# Designing a minibinder against a DUF3572 protein

The target is a DUF3572 domain-containing protein from Rhodospirillales, and the sequence used here may be one domain of it. The binding site is a largely helical surface that mixes hydrophobic and charged side chains.

Target sequence: MGVTAKQGSAPQGGAATQAEIVALRALAWLMSDEDRALRFLTASGCDATSLRRRANDPLLLGSVLDVIMEDEASLIEFSAWADLEPAAAARARRLLPGAWSESQLP

Starting binder, 85 residues: NEEEEVIKKLADEMAEEIKKVFGPESSKEFLKAMKNAKSKKEAKKVLKKYEKEIAKKINKNSPDKIEVIAEMLIILFELKEALKQ

Here is the predicted structure of the unmutated complex.
Amino acid sequence: MGVTAKQGSAPQGGAATQAEIVALRALAWLMSDEDRALRFLTASGCDATSLRRRANDPLLLGSVLDVIMEDEASLIEFSAWADLEPAAAARARRLLPGAWSESQLP
Amino acid sequence: NEEEEVIKKLADEMAEEIKKVFGPESSKEFLKAMKNAKSKKEAKKVLKKYEKEIAKKINKNSPDKIEVIAEMLIILFELKEALKQ
């Protein structure tokens, strides 16, 4: 029990983390508009049935935030809709699996 | 009518999720409205009404409902796609 700073990847009995909740809100925001939903499904390569099955998968939830953060207008719109600072999406993304490693050069 | 069977199955699945968030009376009203719709255009209006009701709840949800709401929105998308056929 020596590591206290990084416990976000450990399972915690099924309760959604704060980061997962932000990503679920992002998923709901994407799916609440038909054009946004279609663009997301196309970009992610998912169909709606598989998306429904994976909606609580942290890897999928991370990719939802990736899609939103790729487009600044989308990030601003989602953040305003969710009453969140835009930085909250980036923080949530870092706590979900699949985040890009900072050790690689640009 | 395989399209009609898909729509019926999706409507049943949507009704189950509606029950979890809006209660059993809303679930029954949704199924009744979908069954009584005389055209795909009328069915789409029913979906749009529920889209609007979900939107009212989506911004104020506790964490324990957001998964169900996301599922409902995905099923709504599937229903809209099925009604385009």

The binder's fourth helix lies across a hydrophobic patch that includes target Leu24, Leu27, Ala28, Met31 and Leu51, with target Arg25, Glu34 and Arg52 around it. All structures and binding effects here are computed estimates, which only experiments could confirm.

Each variant is built on the incumbent, the best design so far, and compared with it. Residues belong to the binder unless identified as the target's.

## Leucine in place of Ile66, asparagine in place of Leu73, threonine in place of Phe77

The bottom line on these replacements is much poorer predicted binding. All lie in helix 4. Phe77 reaches target Met31, Glu34, Ala37, Leu41 and Ala48, whereas threonine keeps only Met31. Leu66 loses target Leu24, and Asn73 hydrogen-bonds to the backbone of target Ala28. Lost hydrophobic packing plausibly outweighs that bond, though no single replacement can be blamed.

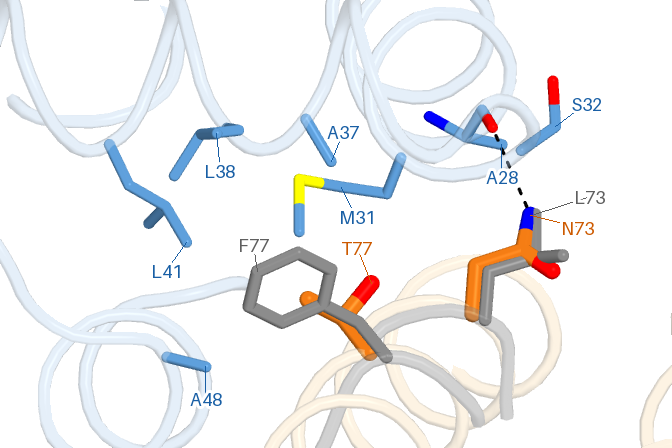
Thr77 and Asn73 near target Ala28, Met31 and Leu41, with old side chains gray, new ones orange and target residues blue. The close-ups each come from a single predicted structure, whose polar contacts are dashed; the text goes by what most predictions agree on, which may be fewer bonds.

## Phenylalanine in place of Ala70

If this replacement is made, binding is predicted to stay about level. Ala70, in helix 4, touches target Leu27, and the ring extends to target Leu24, Leu51, Ala55, Leu60 and Leu61. However, Ile58 leaves target Trp81 and Pro63 leaves target Ile21, so gains and losses may cancel. The starting design remains the incumbent.

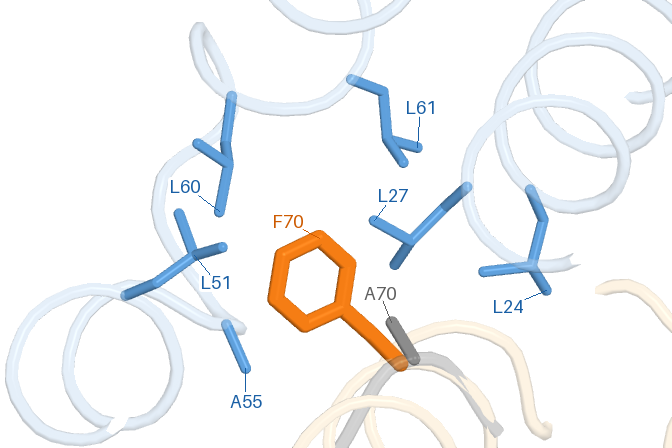
Phenylalanine in place of Ala70 near target Leu24, Leu27 and Leu51, with the old binder overlaid on the new pose.

## Methionine in place of Glu51, valine in place of Ile58, leucine in place of Glu71

Against the incumbent, this variant wins on predicted affinity, and all three replacements are carried forward. In helix 3, Met51 settles against target Ser32, while Val58 keeps target Trp81 and adds target Ala28. In helix 4, Leu71 lies against target Arg52. Both glutamates only graze these partners, so closer nonpolar packing may explain the shared gain.

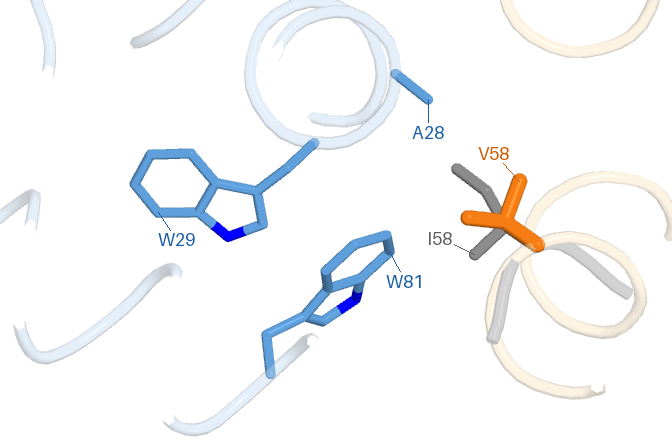
Valine in place of Ile58, beside target Ala28, Trp29 and Trp81.

## Leucine in place of Glu67

Once leucine is installed, the predicted interaction is strengthened, and this variant becomes the incumbent. Glu67, in helix 4, rests on target Leu24 and Asn56 without a salt bridge. Leucine keeps both and adds target Ala55, probably suiting this partly hydrophobic spot better than an unpaired charge.

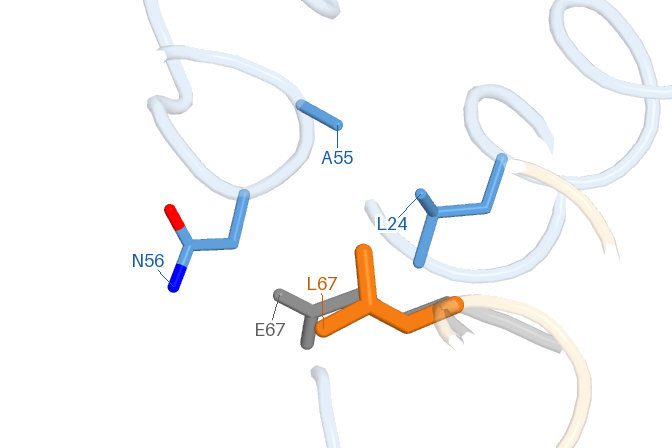
Leucine in place of Glu67, beside target Leu24, Ala55 and Asn56.

## Histidine in place of Asn59, threonine in place of Lys60, arginine in place of Lys84

For this trio, the prediction is no real change in binding. In helix 3, His59, like asparagine, hydrogen-bonds to target Arg25 and the backbone of target Trp81, and Thr60 adds a backbone bond to that arginine. Arg84 forms a salt bridge with target Glu34. Such polar contacts may gain little over contact with water, and the incumbent stays.

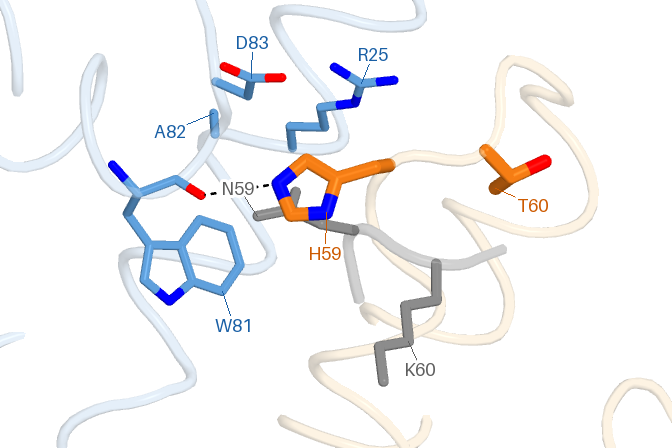
His59 and Thr60 near target Arg25, Trp81 and Ala82.

## Isoleucine in place of Asp64

The verdict on isoleucine here is far poorer predicted binding. Neither side chain touches the target consistently, so contacts do not explain the loss. Aspartate often stabilizes the first turn of a helix and may do so in helix 4.

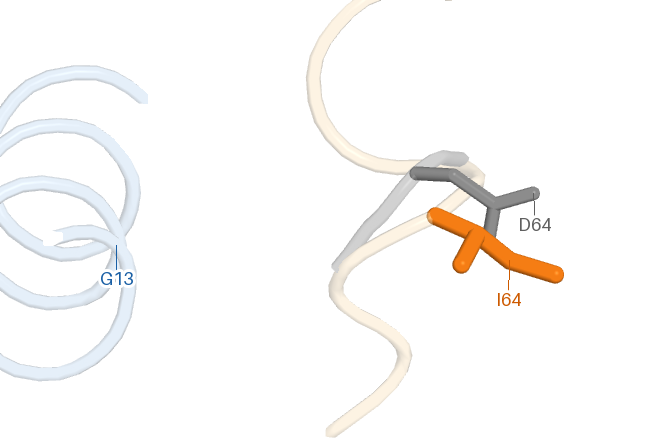
Isoleucine in place of Asp64, shown with target Gly13.

## Phenylalanine in place of Leu71, valine in place of Ile74, histidine in place of Glu78

If these helix 4 replacements are applied, predicted binding falls sharply. Phe71 still rests on target Arg52, but the shorter Val74 loses target Met31 and Ala48. His78 gives up glutamate's hydrogen bond to target Thr49 and salt bridge with target Arg52. Either loss could contribute.

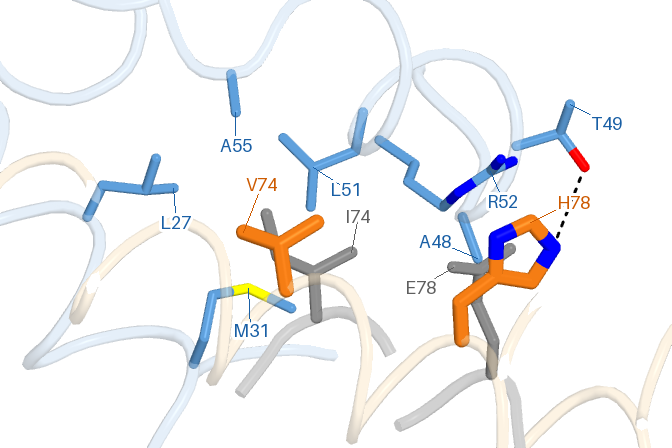
Val74 and His78 near target Met31, Ala48, Thr49 and Arg52.

## Histidine in place of both Lys57 and Asn59, valine in place of Phe77

Against the incumbent, this variant roughly ties on predicted affinity and is set aside. Position 57 makes no lasting contact, and His59 loses asparagine's hydrogen bonds but touches target Trp81. Val77 keeps target Ala48 while releasing target Met31, Ala37 and Leu41. Glu78 packs more closely, yet the contacts do not clearly explain why these losses are tolerated.

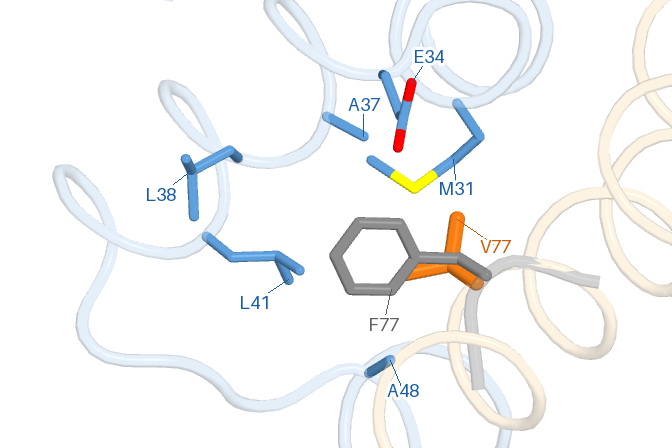
Valine in place of Phe77, near target Met31, Ala37, Leu41 and Ala48.

## Valine in place of Ala55, tryptophan in place of Ile75

Once both replacements are made, the predicted interaction is severely undermined. Position 55, in helix 3, only brushes the target with either side chain. Trp75, in helix 4, rests on target Arg52 as isoleucine does. Its bulk may fit poorly, although the contacts show no clear cause.

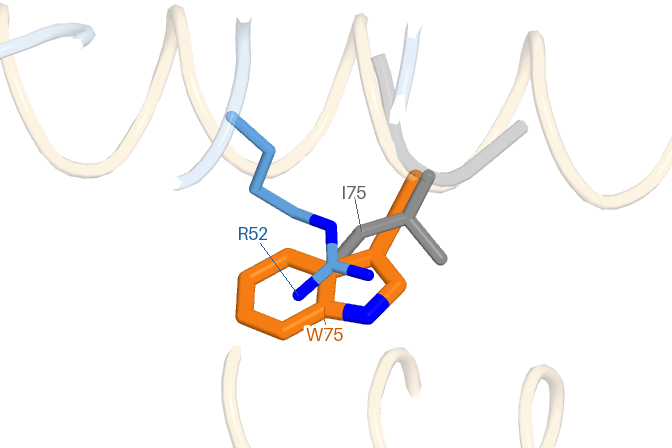
Tryptophan in place of Ile75, beside target Arg52.

## Methionine in place of Ile66

With methionine here, the prediction is a worse binder. Both side chains meet target Leu24 and Arg25, so the difference presumably lies in fit. Branched isoleucine may fill the space more snugly than flexible methionine.

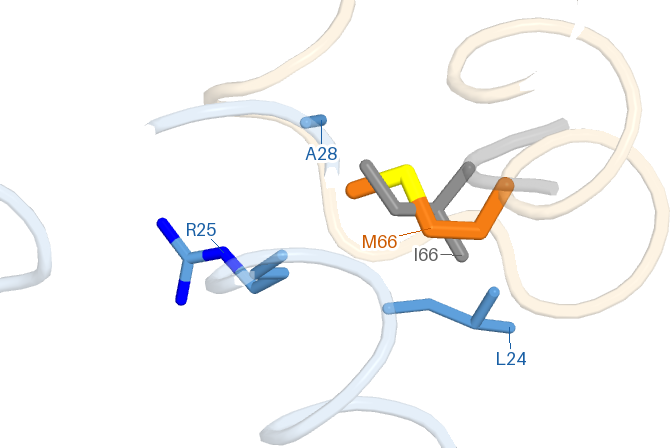
Methionine in place of Ile66, near target Leu24, Arg25 and Ala28.

## Glutamate in place of Asp64, serine in place of Leu67, leucine in place of Ile74

The net result of these replacements is poorer predicted binding. Glu64 stays clear of the target, and Leu74 keeps isoleucine's partners. Ser67 loses target Ala55 and Asn56, the most visible cost, though the other replacements may share responsibility.

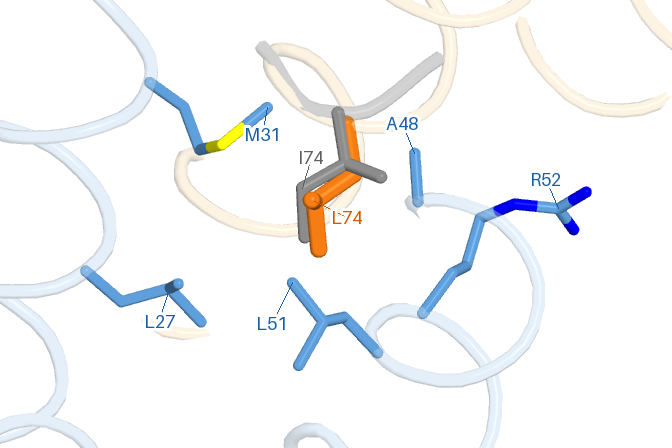
Leucine in place of Ile74, near target Met31, Ala48, Leu51 and Arg52.

## Valine in place of Ala55, arginine in place of Lys84

If this pair is applied, binding is expected to stay about flat, so neither is kept. Val55 now leans on target Ser32, while Arg84, in the terminal loop, finds no stable partner. Valine's tolerance here points to Trp75 as the likelier cause of the earlier loss.

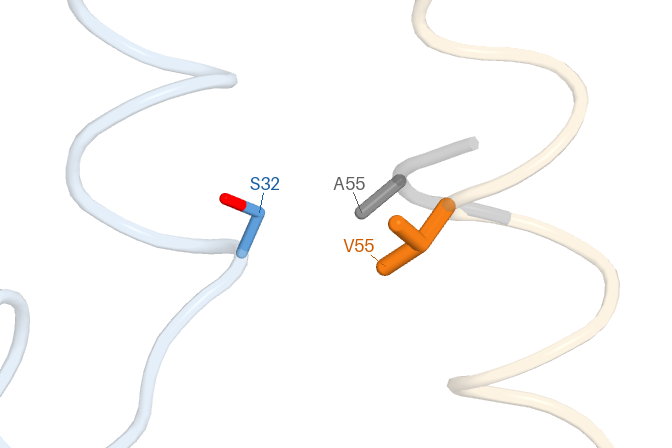
Valine in place of Ala55, beside target Ser32.

## Arginine in place of Lys84

Against the incumbent, arginine alone roughly ties on predicted affinity and is not adopted. Lysine only grazes target Glu34, and arginine makes no persistent contact. A positive charge this near the chain's end may be too mobile to matter.

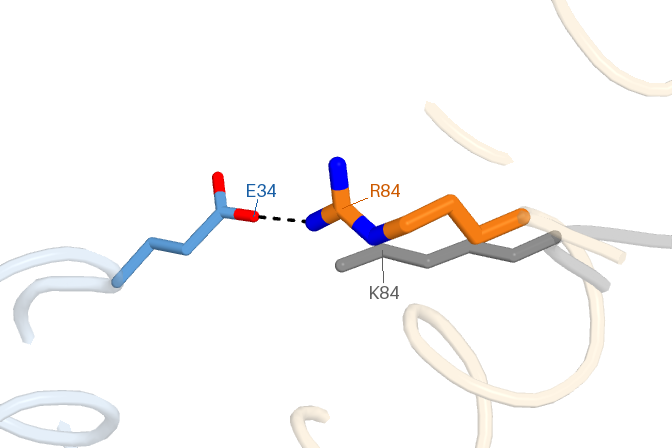
Arginine in place of Lys84, shown with target Glu34.

## Glutamine in place of Ile74, leucine in place of Glu78

Once these replacements are made, the predicted interaction is greatly weakened. Gln74 hydrogen-bonds to target Thr49 and Arg52 but abandons target Met31 and Leu51, while Leu78 loses all of glutamate's contacts. The binder shifts, and Val58 leaves target Trp81. The site appears to prefer the original arrangement, nonpolar at 74 and acidic at 78.

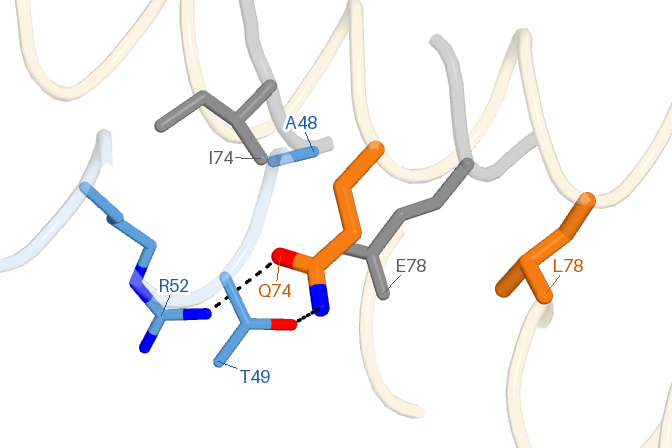
Gln74 and Leu78 near target Ala48, Thr49 and Arg52, with the old binder overlaid on the new pose.

## Phenylalanine in place of Leu67

For phenylalanine here, the prediction is essentially unchanged binding. The ring covers target Leu24, Ala55 and Asn56 just as leucine does. Hydrophobic character seems to matter more than extra size, and leucine stays.

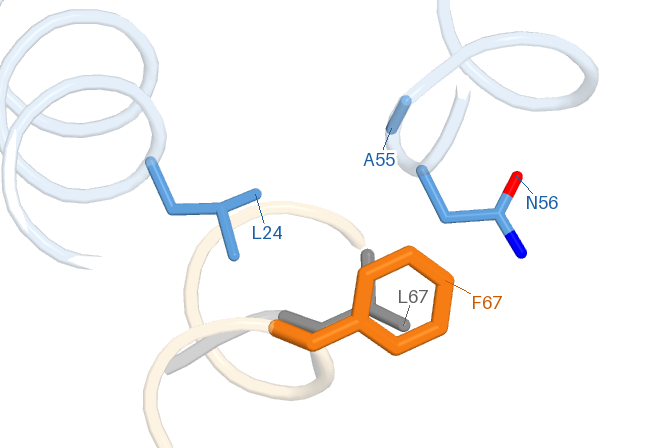
Phenylalanine in place of Leu67, beside target Leu24, Ala55 and Asn56.

## Glycine in place of Ile66

The bottom line on glycine is poorer predicted binding. Lacking a side chain, it loses target Arg25 and hardly reaches target Leu24, and it may also loosen helix 4. Together with the methionine variant, this suggests that both filling the space and shape matter.

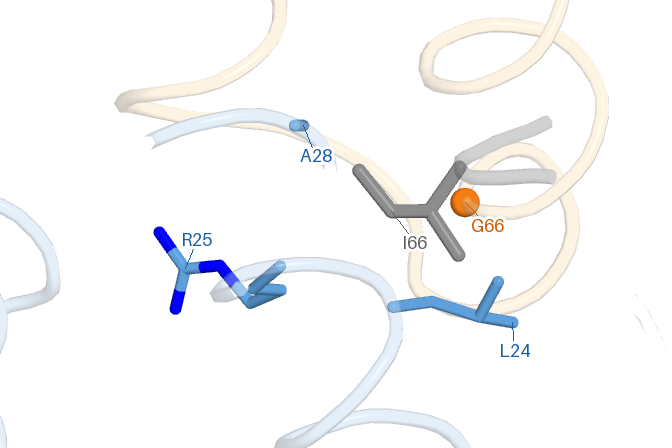
Glycine in place of Ile66, near target Leu24, Arg25 and Ala28.

## Proline in place of Ala70, glutamine in place of Glu78, leucine in place of Lys84

If these replacements are applied, binding is predicted to go down. Pro70 keeps target Leu27 and Ala28 but may strain helix 4. Gln78 hydrogen-bonds to target Thr49 and Arg52, yet cannot form the salt bridge. Leu84 stays off the target. Helix strain and lost charge are both plausible causes.

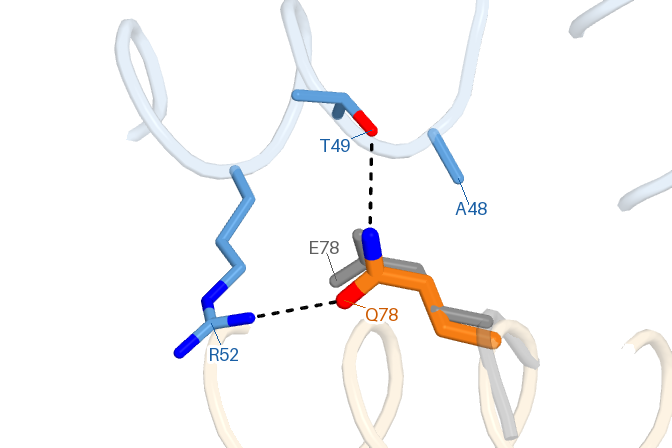
Glutamine in place of Glu78, beside target Ala48, Thr49 and Arg52.

## Leucine in place of Lys80, arginine in place of Lys84

Against the incumbent, this variant wins on predicted affinity, and both replacements are kept. Lys80, late in helix 4, forms a salt bridge with target Glu34. Leucine packs against that residue instead, and Phe77 now touches it too. Arg84 has no regular partner and is neutral alone, so Leu80 probably supplies the gain, perhaps because packing is worth more than an exposed ion pair.

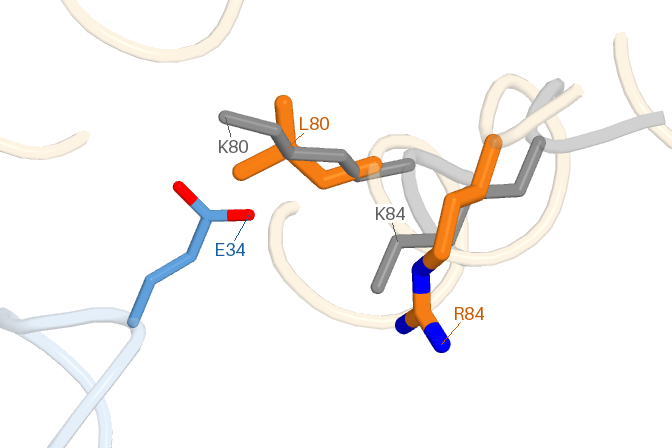
Leu80 and Arg84, shown with target Glu34.

## Lysine in place of Pro24, valine in place of Phe77

Once this pair is introduced, the predicted interaction is badly undermined. Position 24, in helix 2, stays away from the target. Val77 retains target Ala37 but loses target Met31, Glu34, Leu38, Leu41 and Ala48. That loss may matter, but valine is tolerated in the earlier variant with histidines, so the surrounding sequence or an effect of Lys24 on the fold could also be responsible.

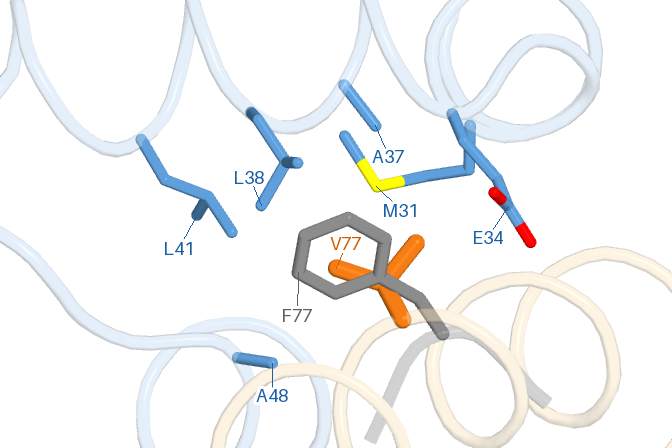
Valine in place of Phe77, near target Met31, Ala37, Leu38 and Leu41.

## The resulting design

The best design is the variant that introduces Leu80 and Arg84, and it also carries Met51, Val58, Leu67 and Leu71. It is predicted to bind far better than the starting design, with a confidently modelled interface.

Final sequence: NEEEEVIKKLADEMAEEIKKVFGPESSKEFLKAMKNAKSKKEAKKVLKKYMKEIAKKVNKNSPDKILVIALMLIILFELLEALRQ

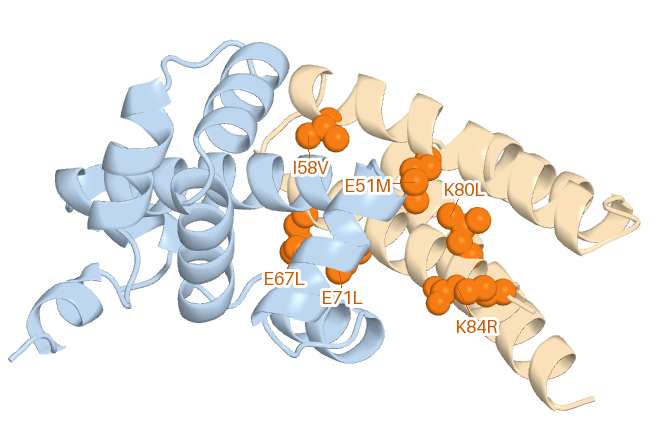
The final complex, with the target pale blue, the binder pale orange and side chains that differ from the start as orange spheres.

## What this target wants

The predictions favor a hydrophobic face on helix 4: isoleucine at 66 against target Leu24 and Arg25, leucine or phenylalanine at 67, and leucine at 80 against target Glu34. Leu73, Ile74 and Phe77 surround target Met31 and are worth keeping, although none is tested alone and the evidence at 77 is mixed. Met51, Val58 and Leu71 are favored as a group.

Among the polar contacts, the best supported is Glu78 with target Thr49 and Arg52, since every variant replacing it is predicted to bind worse, always alongside other replacements. Extra polar contacts from positions 59, 60 and 84 bring no predicted gain.

The predictions argue against isoleucine at 64, methionine or glycine at 66 and, less directly, tryptophan at 75, proline at 70 and polar side chains at 67, 73 and 74. Overall, they favor well-fitted nonpolar side chains along the interface, with an acidic residue kept opposite target Arg52.